# Fitting an antibody to the strands of a cyclophilin-like domain

A site built largely from β-strands poses a mixed chemical problem. Exposed backbone needs well-aimed hydrogen bonds, aromatic rings need cover, and charged groups need compensation for any water they lose. The target here, a bacterial cyclophilin-like domain-containing protein, presented all three to an antibody Fv. All structures and binding outcomes below are computational predictions, not measured results.

Target sequence: MKDIILHIGDRKIPAVLNDTVAAKDFETRLPFHTAGYDSGIDYCCTAKEGKSDPNERQAGWKNGDINLAGGWFALLYAGEEGSKAYEDLMIIGRLEDVNDLKGLPKAIEITVTAAD

Starting antibody: VH: QVQLVESGGGVVRPGRSLRLSCAASGFTFSSHHMNWVRQAPGKGLEWVAYISLLGRLKYYRDSVKGRFTISRDDSKNTLYLQMNSLRTEDTAVYYCARFRNLFSKNPDDDDDVDVWGLGTTVTVSS VL: DIVMTQSPLSLSVTPGEPASISCRSSQSLLYSKYLNLLDWYLQKPGHSPQLLIYLASNRYSGVPDRFSGSGSGTEYTLKISRVEAEDVGVYYCMQGYTLEPTFGQGTKLEIK

Predicted starting complex, target first:
């Protein structure tokens, strides 16, 4: 488990990476810069895939999860009840508090750093 | 009203430089990613460059990488394209564009709608 | 790069007749199984491009209902049920899946 900070505008949003292969690979890419948009269920930002273990992919999410798959780095903040329809997610971590995303603009730019 | 106005086009010889400017008005420029798109005479649209709202991410089409630099000055609401080592194939009308929020299902919002300038013409000829 | 391929590149249509334009992407533009990140633009002669269809199938405000979009994944279609003189111009598909958007080659629509 690795503590990270999402820098979005003036906000410093704490999150944690899990121990998946994809999360460990993502840690080697910090500081990570990306940009994207609010989709209504997540902030969906572009990201190249890295190493991953296909056996760690899952269907569905819990709100607060961070997905890195399909060319997207996604901060999932809503829609968990119907989320099992979404397959092949690669959950690499989660936000400490999903409410830290409230009030962000539709377009965002993120810098992800290690918390230490 | 939302507006983009390009300037700085002209006629130059190959190997020379030009700097294009795009003045934005009627919206919060600093809250939007921005693009340059070009169109050669009688040809289709060709994306050229992208800059994120904080300016940290910049992307270029391969044919201009290393020669063109996109930049922004949010204090002046202005987008720039520095074009160095110009070639005849760079001849085009250059558009400044704010693309809509690609995920938005409500594109009628002034912050989600596409905005294009009228373009500025760059001609590179010997 | 995501390559966008349009067909046909030129179309000549009698007024009142239907028209159909296809767009194929080199990879899926489907986000999370529900959103197809593909837009259609019309560039009328002497004008900047204007948004026509967004997210593959939704008409932009003010676009007549004779325009429709469909498709998913890698295959998309724009249809005009009855072409009118004001529809002349060049139609482009654009992928919005990446921050490096790409356009199809364009389809020039003309009236016979």
């Amino acid at each position: 488990m690795k503590d990270i900070i999402l820098h979005i505008g003036d906000r410093k949003i704490p999150a944690v990476l899990n121990d998946t292969v994809a999360a460990k690979d993502f840690e080697t890419r910090l500081p990570f810069h990306t940009a994207g948009y609010d989709s209504g269920i997540d902030y969906c930002c572009t990201a190249k895939e890295g190493k991953s273990d296909p056996n760690e992919r899952q269907a569905g999410w819990k709100n607060g999860d961070i997905n890195l798959a399909g060319g997207w780095f996604a901060l999932l903040y809503a829609g968990e009840e119907g989320s099992k329809a979404y397959e092949d997610l690669m959950i690499i971590g989660r936000l400490e508090d999903v409410n830290d995303l409230k009030g962000l603009p539709k377009a965002i730019e993120i810098t992800v750093t290690a918390a230490d | 009203q939302v507006q983009l106005v390009e300037s700085g086009g002209g006629v130059v010889r190959p190997g020379r430089s030009l700097r294009l400017s795009c003045a934005a008005s009627g919206f919060t420029f600093s809250s939007h990613h921005m693009n340059w798109v070009r169109q050669a005479p009688g040809k289709g649209l060709e994306w050229v460059a992208y800059i994120s709202l904080l300016g940290r991410l910049k992307y270029y089409r391969d044919s201009v990488k290393g020669r063109f630099t996109i930049s922004r000055d949010d204090s002046k609401n202005t987008l720039y394209l520095q074009m160095n080592s110009l070639r005849t194939e760079d001849t085009a009308v250059y558009y400044c564009a704010r693309f809509r929020n690609l995920f938005s299902k409500n594109p009628d919002d002034d912050d989600d709608v596409d905005v294009w300038g009228l373009g500025t013409t760059v001609t590179v000829s010997s | 790069d995501i390559v966008m391929t349009q067909s046909p590149l030129s179309l000549s249509v009698t007024p009142g007749e239907p028209a159909s334009i296809s767009c194929r992407s080199s990879q899926s533009l489907l986000y999370s199984k529900y959103l197809n990140l593909l837009d259609w633009y019309l560039q009328k002669p002497g004008h900047s491009p204007q948004l026509l269809i967004y997210l593959a199938s939704n008409r932009y405000s003010g676009v007549p209902d004779r325009f429709s979009g469909s498709g998913s994944g890698t295959e998309y279609t724009l249809k005009i049920s009855r072409v009118e003189a004001e529809d002349v111009g060049v139609y482009y598909c654009m992928q919005g899946y990446t921050l490096e958007p790409t356009f199809g080659q364009g389809t020039k629509l003309e009236i016979k």

Antibody residues are marked HC (heavy chain) or LC (light chain) and numbered sequentially along each chain; unmarked residues belong to the target. At the start, the second HC binding loop lay against Glu109 and its neighbours, the third reached Tyr37 and Lys106, and the LC loops gathered around Trp72, Asp42 and Tyr86. Each round altered the template, the best design so far, and was compared with it.

## Round 1: LC S32D

LC S32D made the antibody more likely to bind, by the model, and entered the template. Serine and aspartate both rested against Tyr86, so the contacts did not explain why adding a negative charge helped.

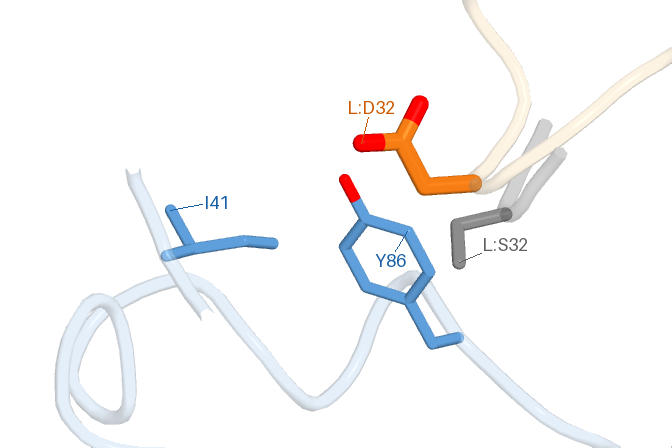
LC S32D is shown near Ile41 and Tyr86, with the old side chain gray, the new one orange and target residues blue. Each close-up shows one of several predicted models, with close polar atoms joined by dashes; some don't hold up in repeat predictions, and the text doesn't count them.

## Round 2: HC R56N + LC L37K

With HC R56N + LC L37K, predicted binding became less likely, and the template stood. HC Arg56 had hydrogen-bonded to Thr111 and made a backbone hydrogen bond with Glu109, while LC Leu37 lay against Trp72. The variant could not be placed reliably. Asparagine's shorter reach or a charge replacing the nonpolar leucine may have been responsible.

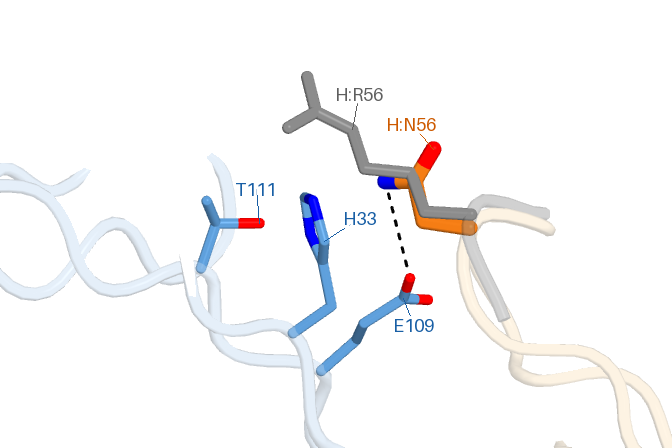
HC R56N appears with the target's His33, Glu109 and Thr111.

## Round 3: HC L57Y

The model rated HC L57Y far less likely to bind, so leucine stayed. It had fitted against the target strand bearing His33, Thr34 and Ala35. Tyrosine yielded no dependable structure, perhaps because its larger, rigid ring could not fit there.

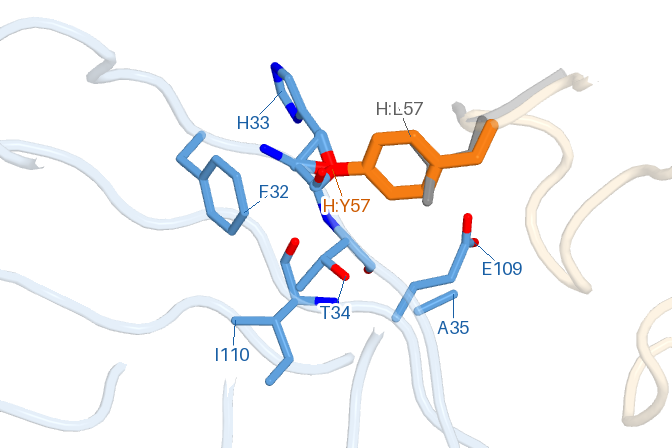
HC L57Y is drawn beside target residues Phe32 to Ala35, Glu109 and Ile110.

## Round 4: HC S52M + HC R100S

HC S52M + HC R100S was far less likely to bind in the model and was dropped. HC Ser52 had hydrogen-bonded to Glu109, whereas HC Arg100 only grazed Tyr37. Replacing a small hydroxyl with a long nonpolar chain seemed the likelier cause, although the changes came together and the new geometry was uncertain.

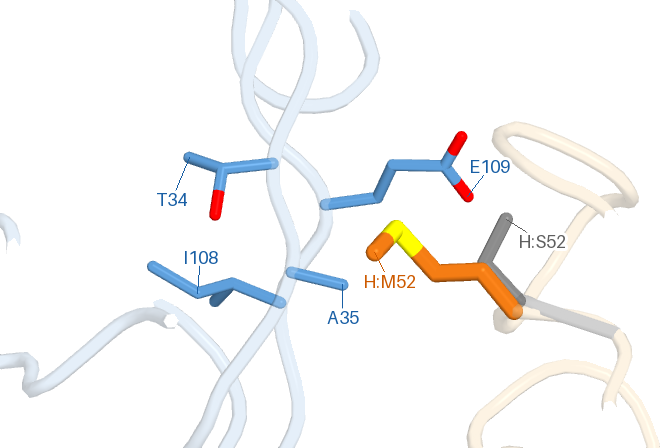
HC S52M is overlaid on the earlier design's pose near Thr34, Ala35, Ile108 and Glu109.

## Round 5: HC S52G

HC S52G left the antibody far less likely to bind, by the model, and serine was retained. No trustworthy pose emerged. Because glycine adds no bulk, the result suggested a need for the serine's hydrogen bond to Glu109, though glycine may also have loosened the loop.

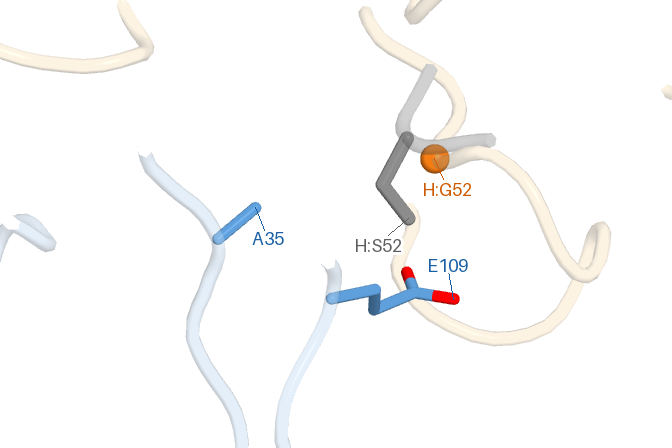
HC S52G is shown with Ala35 and Glu109.

## Round 6: HC H33A + LC Y97R

Modelled binding was far less likely after HC H33A + LC Y97R, and neither was kept. HC His33 had touched Tyr37 and hydrogen-bonded to the backbone of Gly36 and Ile108. LC Tyr97 had leaned on Trp72, hydrogen-bonding to it and to the Gly70 backbone. The variant's placement was unresolved, but each change removed a ring that combined packing with polar bonding.

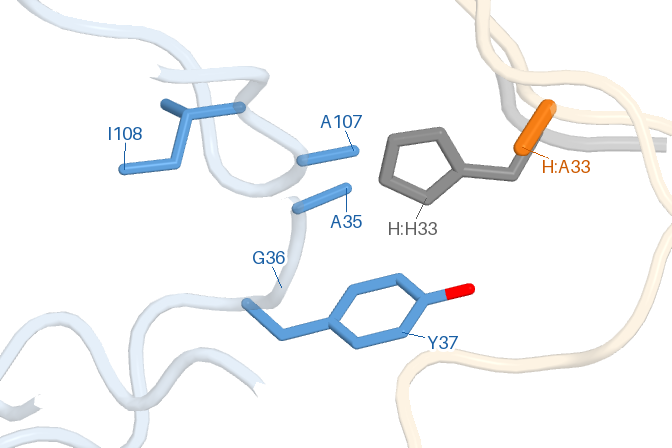
HC H33A is laid onto the earlier design's pose beside Gly36, Tyr37 and Ile108.

## Round 7: HC L54E + LC L99N

HC L54E + LC L99N came out far less likely to bind in the prediction and was set aside. HC Leu54 had met Glu109 through packing and a backbone hydrogen bond, and LC Leu99 had covered Ala35 and Thr46. Both changes made nonpolar contacts polar, and without a reliable structure this round could not assign blame.

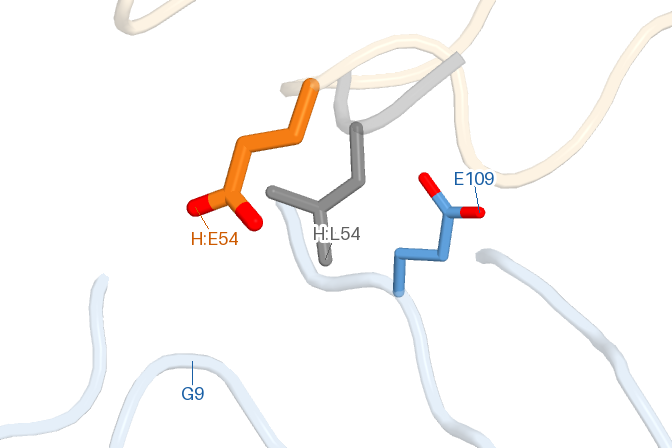
HC L54E is superimposed on the earlier design's pose near Gly9 and Glu109.

## Round 8: HC L102K + LC Y31R

By the model, HC L102K + LC Y31R was far more likely to bind, and both joined the template. LC Arg31 replaced tyrosine's hydrogen bond to Asp42 with a salt bridge while still lying against Cys44 and Trp72. HC Lys102 settled onto Tyr37, which leucine had only brushed. Long, positively charged side chains plausibly suited this acidic and aromatic patch, though neither change was tested alone.

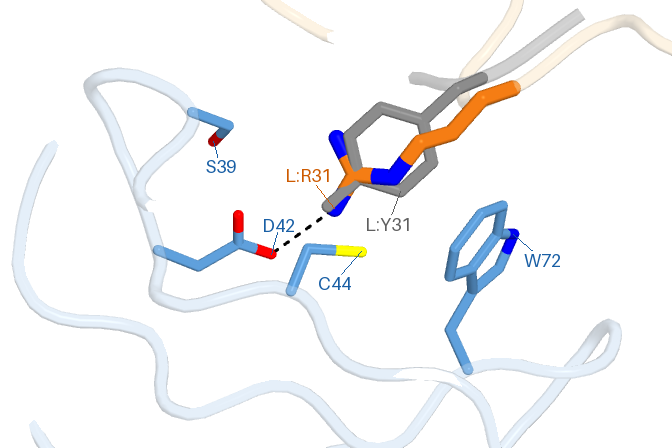
LC Y31R appears among Ser39, Asp42, Cys44 and Trp72.

## Round 9: HC D112Q

HC D112Q lowered the modelled likelihood of binding, so aspartate remained. Its salt bridge to Lys106 vanished, and the neutral glutamine found no lasting partner. A new contact between HC Lys102 and Trp72 apparently did not make up for the lost charge pair.

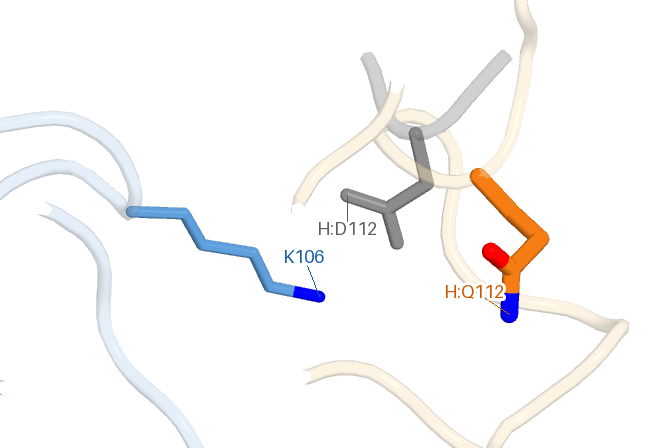
HC D112Q is drawn with Lys106.

## Round 10: HC L54E + LC D32F

HC L54E + LC D32F produced a new template, more likely to bind according to the model. Where aspartate had touched only Tyr86, LC Phe32 also reached Ile41 and Leu89, a hydrophobic patch suited to its ring. HC Glu54 kept leucine's contacts with Glu109 and added a hydrogen bond to the Gly9 backbone, although it brought like charges close together.

Either change could have supplied the gain. The tolerance of HC Glu54 here cast suspicion on LC L99N in round 7, though the templates differed.

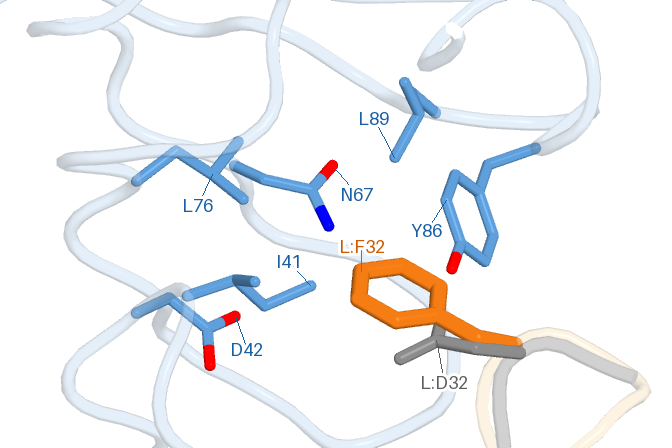
LC D32F is shown with neighbours including Ile41, Tyr86 and Leu89.

## Round 11: HC N101L

The HC N101L variant was predicted to be less likely to bind and was discarded. Leucine still met Tyr37 and added Lys106, but lost asparagine's hydrogen bond to the Asp38 backbone, a plausible cause. Elsewhere, LC Lys33 gained a hydrogen bond to the Ala85 backbone, and LC Phe32 slipped off Leu89.

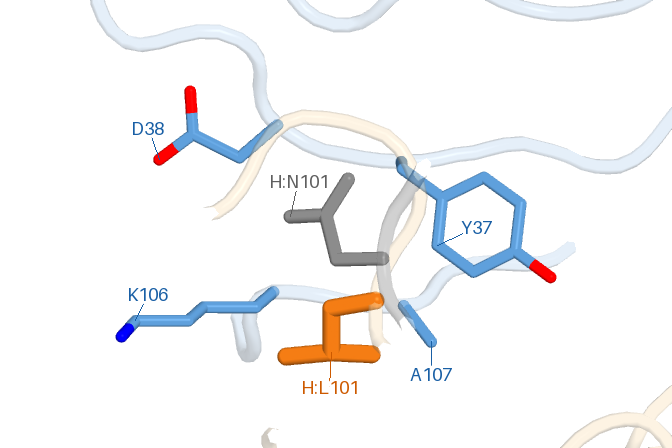
HC N101L appears beside Tyr37, Asp38, Lys106 and Ala107.

## Round 12: HC E54H + LC Y97V

HC E54H + LC Y97V made binding less likely in the model, leaving the template unchanged. HC His54 held on to Glu109 without the like-charge pairing but lost the Gly9 bond, and HC Leu53 left Ala107. The small LC Val97 hardly reached Trp72 and lacked tyrosine's hydrogen bonds. Losses on either chain could have mattered.

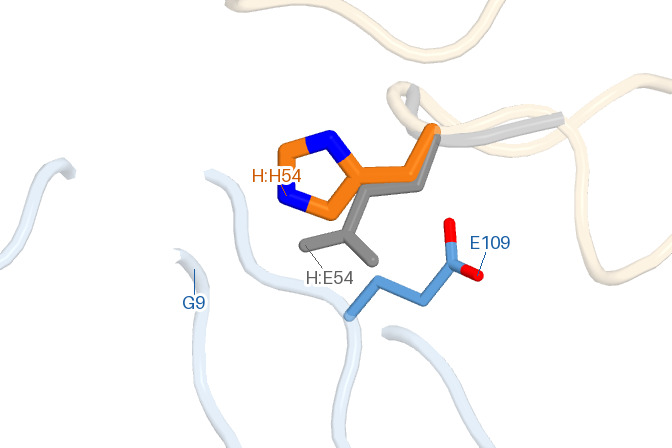
HC E54H is drawn with Gly9 and Glu109.

## Round 13: HC H33S + HC N101P

The model judged HC H33S + HC N101P far less likely to bind, and neither carried forward. Serine hydrogen-bonded to Tyr37 and proline rested against it, but the bonds to the backbone of Gly36, Ile108 and Asp38 disappeared. Nearby packing also shifted, with HC Phe103 trading Trp72 for Asp38. Touching Tyr37 seemed a poor substitute for holding the strands' backbone.

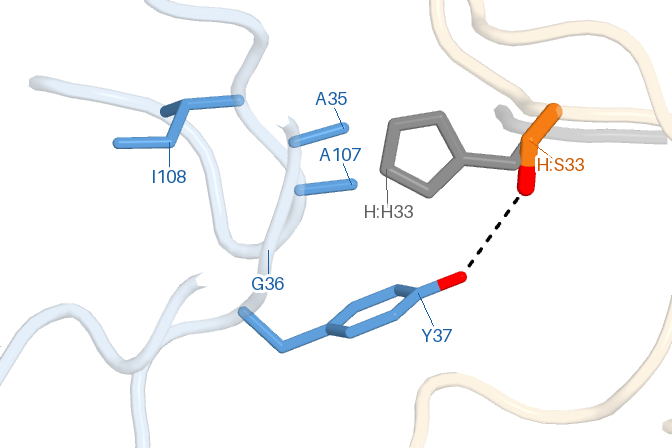
HC H33S is shown near Ala35, Gly36, Tyr37, Ala107 and Ile108.

## Round 14: HC H33L + LC Y34L

After HC H33L + LC Y34L, computed binding was far less likely, and the template held. No credible pose was found. Leucine's side chain could not make the hydrogen bonds of HC His33, nor offer Tyr86 the flat ring of LC Tyr34. Every replacement of HC His33 had fared badly, though always alongside another change.

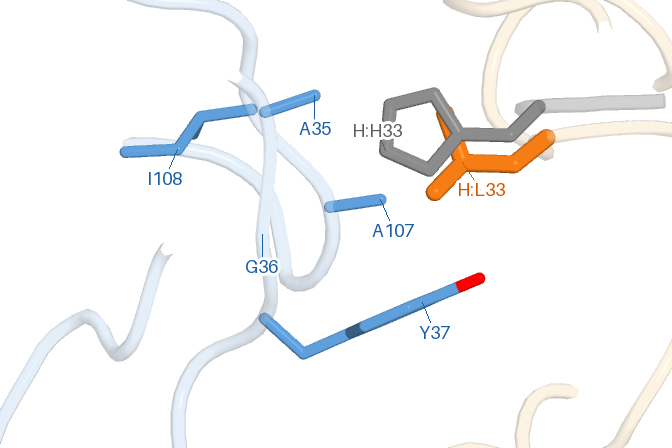
HC H33L appears with neighbours including Gly36, Tyr37 and Ile108.

## Round 15: HC R56Y + HC F103S

HC R56Y + HC F103S was far less likely to bind, by the model, and was not kept. HC Tyr56 preserved arginine's contacts with the target's His33 and Glu109. HC Phe103 had spanned Tyr37, Ser39, Cys44 and Trp72, whereas serine reached only Ser39; LC Phe32 also lost Leu89. The missing phenyl ring was the more plausible cause.

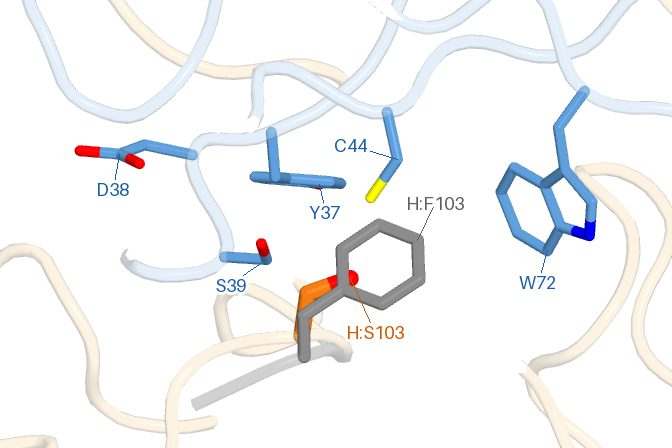
HC F103S is drawn among Tyr37, Asp38, Ser39, Cys44 and Trp72.

## Round 16: LC Y97W

LC Y97W left the antibody about as likely to bind in the model, so tyrosine stayed. Tryptophan kept the bond to the Gly70 backbone and still lay against Trp72, without hydrogen-bonding to it. HC Lys102 moved from Tyr37 to Trp72. Either ring, each able to donate a hydrogen bond, appeared adequate.

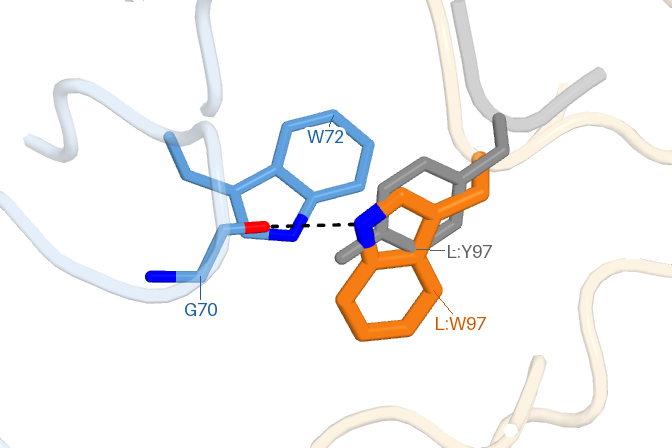
LC Y97W is shown beside Gly70 and Trp72.

## The final design

The template from round 10 ranked best overall and was far more likely to bind than the start, by the model, with a confidently predicted interface. It differed from the start by HC L54E + HC L102K + LC Y31R + LC S32F.

Final antibody: VH: QVQLVESGGGVVRPGRSLRLSCAASGFTFSSHHMNWVRQAPGKGLEWVAYISLEGRLKYYRDSVKGRFTISRDDSKNTLYLQMNSLRTEDTAVYYCARFRNKFSKNPDDDDDVDVWGLGTTVTVSS VL: DIVMTQSPLSLSVTPGEPASISCRSSQSLLRFKYLNLLDWYLQKPGHSPQLLIYLASNRYSGVPDRFSGSGSGTEYTLKISRVEAEDVGVYYCMQGYTLEPTFGQGTKLEIK

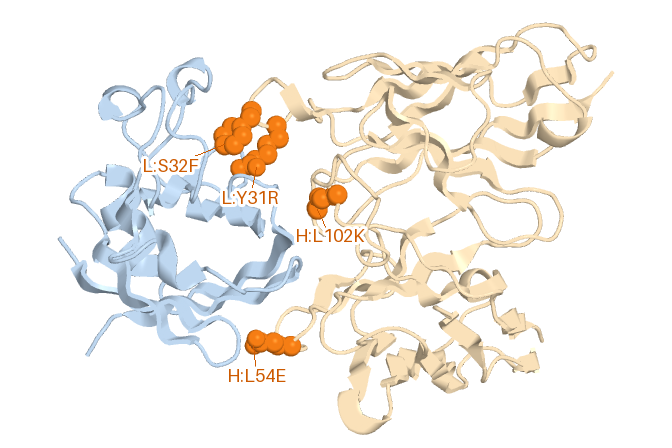
The whole final complex shows the target in pale blue, the antibody in pale orange and side chains that differ from the start as orange spheres.

## What this target wants from a binder

Along the strands, the predictions favored precise polar contacts: a small hydroxyl at HC 52 for Glu109, an amide at HC 101 for the Asp38 backbone, and probably histidine at HC 33. They also favored complementary charges, with aspartate at HC 112 facing Lys106 and arginine at LC 31 facing Asp42, the latter tested only together with lysine at HC 102.

For packing, the preferred designs had leucine at HC 57, LC 37 and LC 99, phenylalanine at HC 103 across Tyr37 and Trp72, and tyrosine or tryptophan at LC 97. Phenylalanine at LC 32 covered Ile41, Tyr86 and Leu89, arriving with glutamate at HC 54. Many of these preferences rested on paired changes.

The predictions argued against a bulky ring at HC 57, against shrinking the aromatics around Trp72, and against giving up a salt bridge or a hydrogen bond to the target's backbone, even where new packing appeared in exchange.